# Designing a minibinder against a SEC-C domain-containing protein

The target is a SEC-C domain-containing protein from Anaerolineae bacterium, and the binder is a minibinder of 92 residues.

Target sequence: MMKISPNAPCPCGRGLKYKKCCGALHRGQPAVTPEDLMRSRYSAYALKNVAYIMKTTHPLSPHYQANPAAWEAQLKIFCDTTRFEKLNVLSTQKGSTPDEGYVTYRATMFQGTRDISSTERSLFRRLQGRWLYVEGK

Starting binder sequence: DEELKEELASILNRLDKALEKKGVSESFRREFKDTIREMAESGKSGSGLKRRFERLMNWMDREYYNSFYVQELISAAVSIIEKISEESEEEQ

In silico complex, binder last:
């Protein structure tokens, strides 16, 4: 994980200091909403906090990998080769149950000169009281 | 080595499923995977193979198929190709 000043702006762009925003979730505070989890995962990518990305992935996600060493290495490669410039949360939607929710966002990202920015509608599900990332659409 | 080839196969399978969900045609997915396999098998990608890979990547970028997860998988596949190339040079 990259070092970041607790008083630096949070990478998620909410306008709060890291310590009082995604930093609290990275230290173990559970996400209250799917949006809070999505923002904390974006910040984790930007800060190369690969353990947090893995820990917050739903066990039934198609992205979940049983080999943690290979999964960690793949995430590190992506974090090391990508500049995470900006996050815009566009909307949130409730799912079909209280334990399901969606967040639509645009992440502005680059690999060298390649613009790899994407807009995604991400699905989150609550498992044993904790919001976890499932997949994007 | 065998471990790298197994990891690449797993990444390509995940990539195929991710692209299928985004509506990418079977023929494109096959060509994309075959290009990556050829790059890995050659041990050192020729200019024609690199150019084909770049064209396929540019097409996916223009069509907005390169999602967050797709980019993770592609980055991993490229890293494995590079490691396989390094092992080939060491054996010479």
């Amino acid at each position: 994980m990259m070092k970041i000043s607790p008083n630096a702006p949070c990478p998620c762009g909410r306008g709060l200091k890291y310590k009082k925003c995604c930093g609290a979730l990275h230290r173990g505070q559970p996400a209250v909403t799917p949006e809070d989890l999505m923002r904390s995962r974006y910040s984790a990518y930007a800060l190369k906090n690969v353990a947090y990305i893995m820990k917050t992935t739903h066990p039934l996600s198609p992205h979940y990998q049983a080999n943690p060493a290979a999964w960690e290495a793949q995430l590190k490669i992506f974090c090391d080769t990508t500049r995470f410039e900006k996050l815009n949360v566009l909307s949130t939607q409730k799912g079909s149950t209280p334990d399901e929710g969606y967040v639509t966002y645009r992440a502005t990202m680059f690999q060298g000169t390649r613009d790899i920015s994407s807009t995604e509608r991400s699905l989150f599900r609550r498992l044993q009281g904790r919001w976890l990332y499932v997949e994007g659409k | 080595d065998e471990e790298l080839k197994e990891e690449l196969a797993s990444i390509l399978n995940r990539l195929d499923k991710a692209l299928e969900k985004k509506g990418v045609s079977e023929s494109f997915r096959r060509e994309f995977k075959d290009t990556i396999r050829e790059m890995a098998e050659s041990g050192k990608s020729g200019s024609g193979l690199k150019r084909r890979f770049e064209r396929l990547m540019n097409w996916m970028d223009r069509e907005y198929y390169n999602s967050f997860y797709v980019q993770e998988l592609i980055s991993a596949a490229v890293s494995i190709i590079e490691k396989i190339s390094e092992e080939s040079e060491e054996e010479q």

Every structure and every binding effect described here is computed; none has been measured.

## Helix 4 and helix 1 over H63, Q74 and I77

What does the binder gain or lose with Y to F at position 69, on its helix 4? The change is predicted to be damaging, so the best design so far keeps Y69. Y69 packs against the target's H63, and F69 does the same. The only chemical difference is the lost hydroxyl, and since no hydrogen bond from it is seen, the contacts don't explain the result.

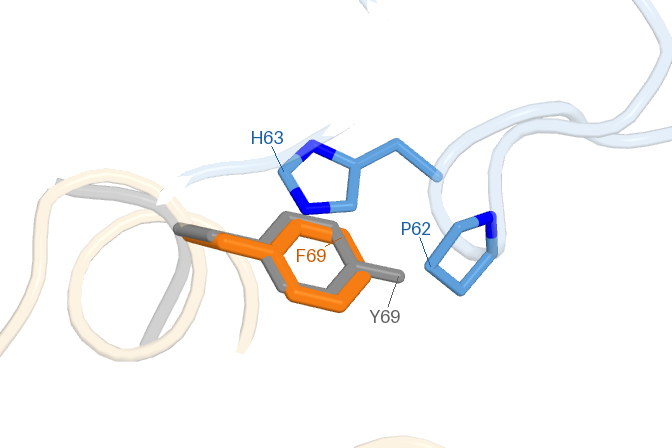
Y to F at position 69 of the binder, with the old side chain gray, the new one orange, and the target's P62 and H63 blue. The close-ups each come from a single predicted structure, whose polar contacts are dashed; only those that persist from model to model count as bonds in the text.

Position 11 is on helix 1. Would I to M there, one nonpolar side chain for another, matter? Predicted affinity is lower, and I11 stays. Both side chains rest on the target's Q74, but with M11 two neighbors lose contacts: R14 its hydrogen bond to the backbone of P62, and A76 its packing on Q74. The longer, more flexible M may fit less well among these neighbors.

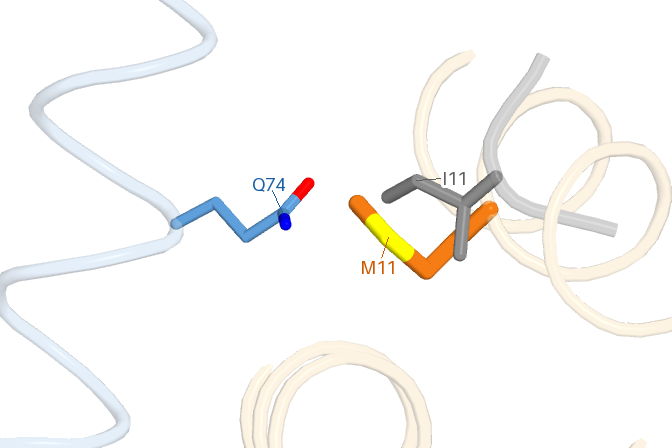
I to M at position 11 of the binder, beside the target's Q74.

S79, on helix 4, is small and polar. How does the binder take S to L here? It is a much poorer predicted binder, and S79 is kept. L79 still packs on the target's I77, as S79 does, yet I11 and A76 both lose their contact with Q74. The likely reason is bulk: a larger side chain may disturb how the neighboring residues settle.

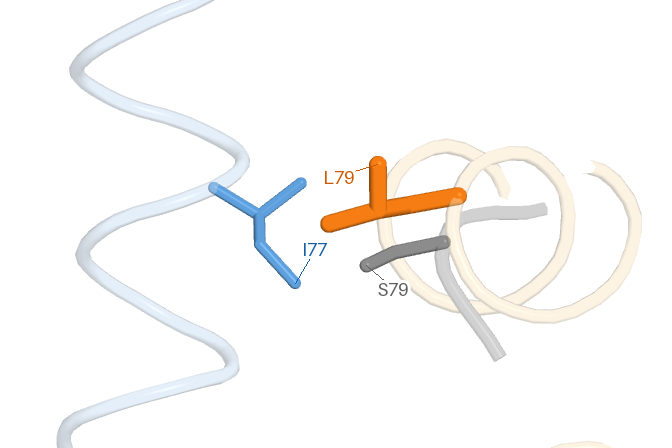
S to L at position 79 of the binder, beside the target's I77.

## From E135 to the Y45 patch

K21 carries a positive charge on helix 1. If K becomes S at position 21, does the complex suffer? Hardly: the change is predicted to be tolerated, with affinity about the same, though K21 remains in the best design so far. K21 forms a salt bridge with the target's E135, while S21 has no lasting contact with the target. This charge pair may simply contribute little.

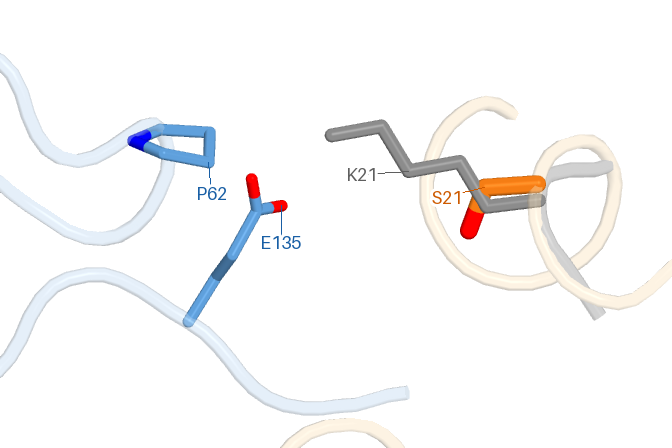
K to S at position 21 of the binder, with the target's P62 and E135.

What about E to N at position 72, in helix 4, where a charge gives way to a neutral, shorter side chain? The change is predicted to destabilize the complex severely, and E72 stays. E72 hydrogen-bonds to the target's Y45 and packs on Y45 and F78. N72 reaches L75 and F78 but loses Y45 altogether, which probably costs more than the new contact between F68 and A107 returns.

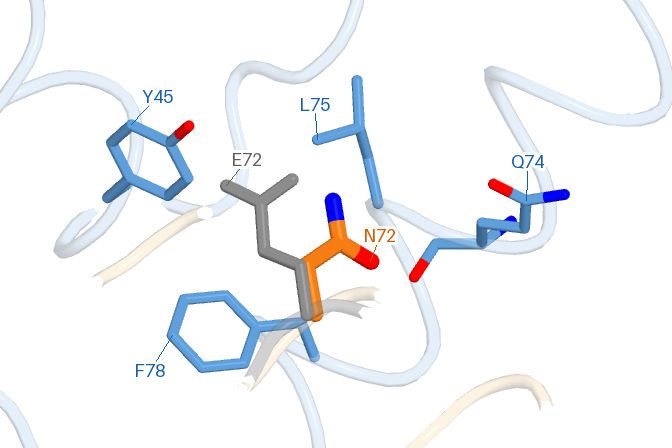
E to N at position 72 of the binder, with the target's Y45, Q74, L75 and F78.

F68 is an aromatic residue on helix 4. Can L stand in for F at position 68? Predicted affinity is essentially unchanged, and F68 is retained. F68 packs on the target's Y45, F78, F84 and M109; L68 keeps only Y45 and F78, while E72 gains packing on L75. A nonpolar side chain may be enough here, even without the aromatic ring.

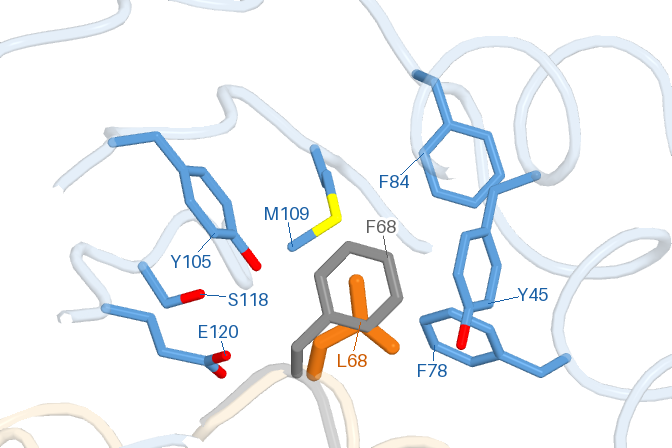
F to L at position 68 of the binder, with the target's Y45, F78, F84, Y105, M109, S118 and E120.

Back at position 69, how does Y to N compare with the earlier change to F? It is predicted to be far more damaging, so Y69 stays. Yet N69 gains contacts: it keeps its packing on H63, adds a hydrogen bond to that residue and another to the backbone of G136, and its own backbone bonds to E120. Nearby, the backbone of N66 bonds to S118, S67 packs on E120 and F68 on A107. A longer list of contacts isn't a better predicted interface; losing the large aromatic ring is a plausible cost.

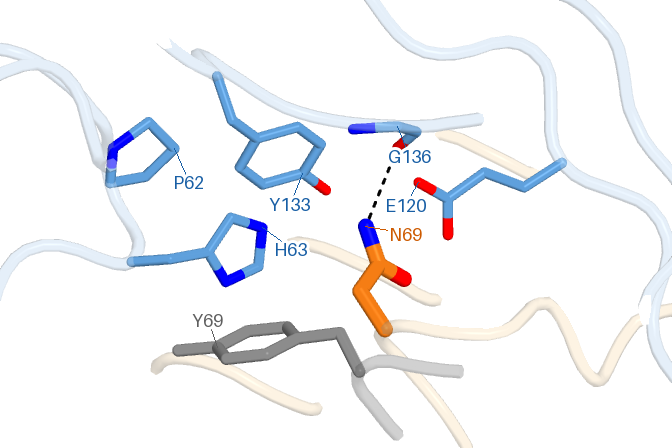
Y to N at position 69 of the binder, with the target's P62, H63, E120, Y133 and G136.

E to D at position 72 keeps the negative charge and shortens the side chain. Is the charge enough? The predicted loss is again large, and E72 is kept. D72 hydrogen-bonds to the target's Q74 and packs on Q74 and F78, but no longer meets Y45. R14 swaps its bond to the backbone of P62 for one to Q65, F68 gains A107, and I11 loses Q74. Charge alone doesn't seem to suffice; the length that reaches Y45 appears to matter too.

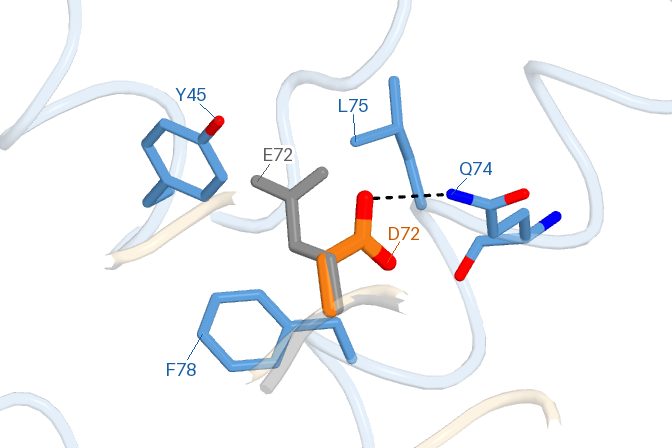
E to D at position 72 of the binder, with the target's Y45, Q74, L75 and F78.

## The outer side of helix 1

Does the same shortening, E to D, matter at position 7 on helix 1? Here it is predicted to be tolerated, with no clear difference, and E7 stays. E7 only grazes the target's A70 and Q74, and D7 makes no steady contact. With so little contact to begin with, there is probably little to lose.

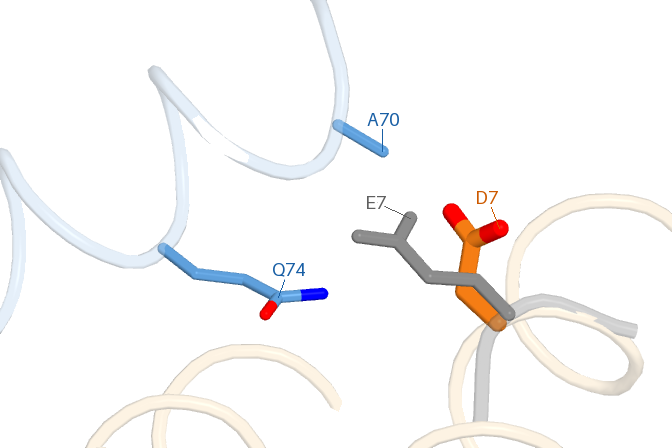
E to D at position 7 of the binder, beside the target's A70 and Q74.

K21 can also change to R, which keeps the positive charge. Does this do more than S did? No: predicted affinity stays about level, and K21 is retained. R21 holds the salt bridge with E135 and adds packing on P62. Since removing the charge and keeping it come out alike, this spot seems to have little influence on the prediction.

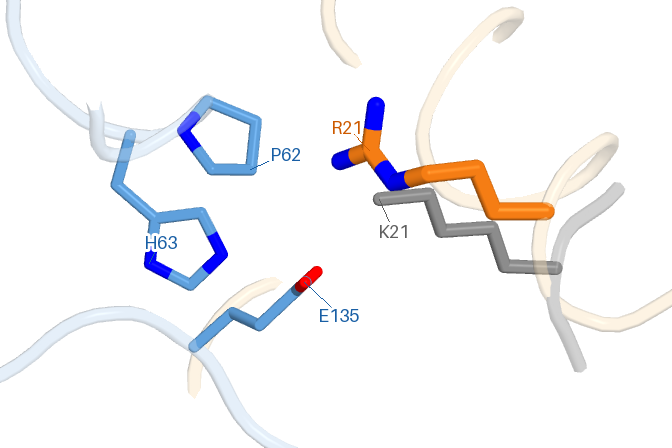
K to R at position 21 of the binder, with the target's P62, H63 and E135.

## Helix 3 at R114, and Y45 again

D61, on helix 3, forms a salt bridge with the target's R114. What if D becomes L at position 61, giving up that charge? The result is a better predicted binder, and L61 is carried forward in the best design so far. L61 packs on R114 and I116. E54 now forms a salt bridge with R114, M57 packs on it, and the N66 side chain hydrogen-bonds to the backbone of I116. A plausible reading is that L suits nonpolar I116, while E54 still answers the charge of R114.

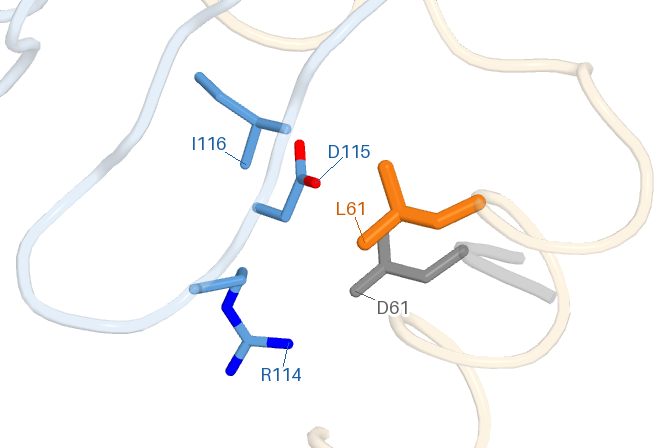
D to L at position 61 of the binder, with the target's R114, D115 and I116.

With L61 in place, how does a large aromatic residue fare at position 72, E to Y? Predicted affinity is lower, and E72 remains. Y72 hydrogen-bonds to Q65 and Q74 and packs on Q74, L75 and F78, and E7 gains a bond to Q74. But contact with Y45 is lost once more, along with L61's packing on I116 and F68's on Y105 and A107. The missing Y45 contact is common to N, D and Y at this position, and may be the main cost.

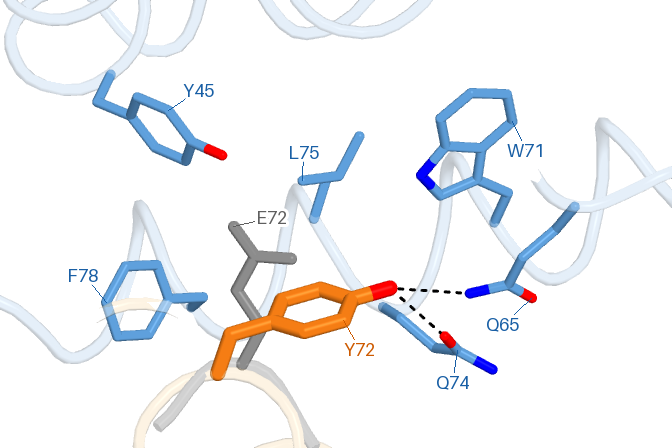
E to Y at position 72 of the L61 design, with the target's Y45, Q65, W71, Q74, L75 and F78.

N58 is another helix 3 residue facing R114. Does N to D at position 58, which adds a negative charge, help? It makes no real difference to the prediction, and N58 stays. The hydrogen bond to R114 becomes a salt bridge. With E54 already paired to R114, a second acid may add little.

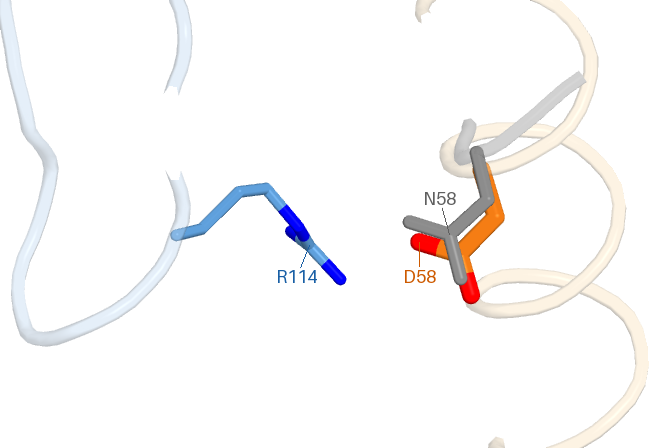
N to D at position 58 of the binder, beside the target's R114.

## Helix 4 against F78 and I116

Q71 is polar and sits on helix 4. What follows from Q to M at position 71? The change is predicted to be advantageous, and M71 joins L61 in the best design so far. Both Q71 and M71 pack on the target's F78 and I116, so the partners are the same; a nonpolar side chain probably suits them better. The side chains of R14 and N66 also gain hydrogen bonds, to the backbones of Y64 and S117.

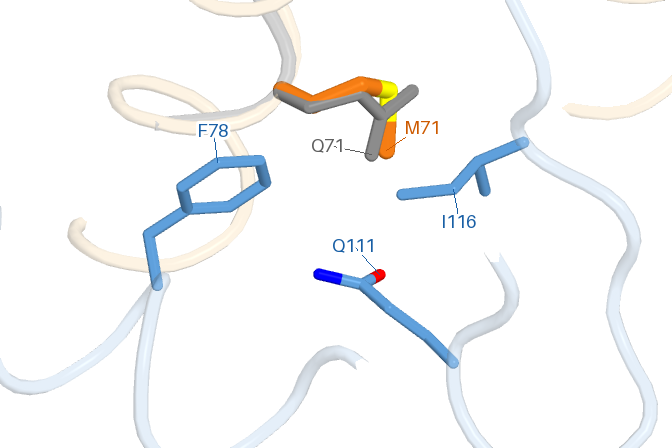
Q to M at position 71 of the binder, with the target's F78, Q111 and I116.

Does M71 alter the verdict on E to Y at position 72? The complex is again predicted to be weaker, and E72 holds its place. Y72 makes the same contacts as before and misses Y45 as before. R14 loses the backbone of Y64, F68 loses Y105 and A107, and K21, though now bonded to the backbone of G136, lies close to the like charge of K137. The Y45 loss remains the most consistent explanation.

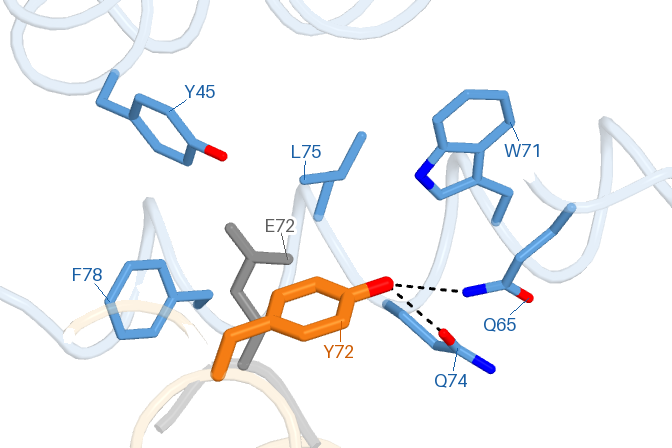
E to Y at position 72 of the design with L61 and M71, with the target's Y45, Q65, W71, Q74, L75 and F78.

F68 now touches Y45, F78, F84, Y105, A107 and M109. Can M replace F at position 68? It is predicted to be tolerated, neither clearly better nor worse, and F68 stays. M68 keeps Y45, Y105 and M109, while I11 gains Q74. As with L, a sizeable nonpolar side chain seems to be enough.

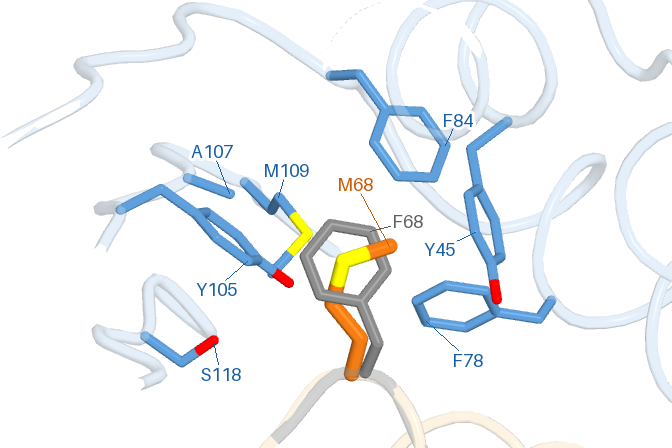
F to M at position 68 of the binder, with the target's Y45, F78, F84, Y105, A107, M109 and S118.

How does the smaller, more polar T do in place of M at position 71? It is a poorer predicted binder, so M71 is retained. T71 still packs on F78 but not on I116; L61 also loses I116, and R14 loses the backbone of Y64, while I11 gains Q74. The shorter side chain probably offers too little nonpolar surface.

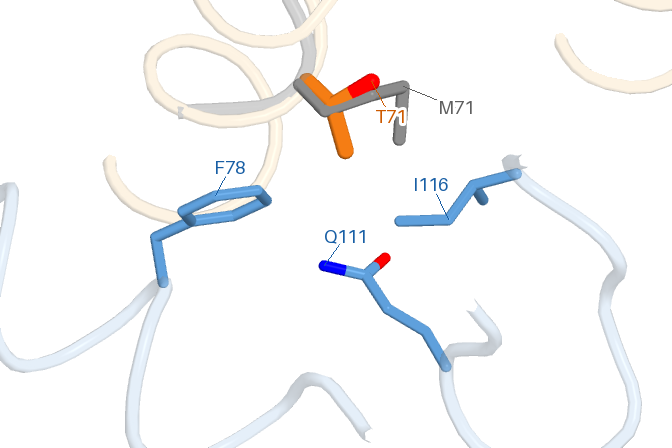
M to T at position 71 of the binder, with the target's F78, Q111 and I116.

The overall best is therefore the starting design with two changes, D to L at position 61 and Q to M at position 71, and it is predicted to bind better than the start.

Final binder sequence: DEELKEELASILNRLDKALEKKGVSESFRREFKDTIREMAESGKSGSGLKRRFERLMNWMLREYYNSFYVMELISAAVSIIEKISEESEEEQ

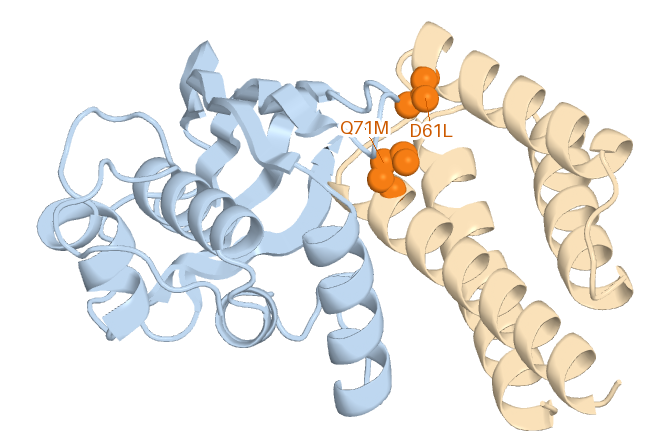
The whole final complex, with the target pale blue, the binder pale orange, and the side chains that differ from the start shown as orange spheres.

## What this target wants from a binder

The predictions favor a nonpolar helix 3 and helix 4 surface against the target's F78 and I116. L at position 61 and M at position 71 serve it well; D61, Q71 and T71 fare worse. Near R114, an acid such as E54 can meet the positive charge, and a further one at position 58 appears unnecessary.

Position 72 is the most demanding: keep E, which is both charged and long enough to reach Y45. N, D and Y all lose that contact and all do worse. Position 68 needs a sizeable nonpolar side chain, with F, L and M about equal. Position 69 favors Y, although the reason F falls short is unclear.

Keep I at position 11 and small S at position 79, where M and L respectively come with lost contacts at Q74 or nearby. Positions 7 and 21 are more forgiving. Above all, avoid judging a change by its number of new contacts: N69 gains several and still has a much poorer prediction.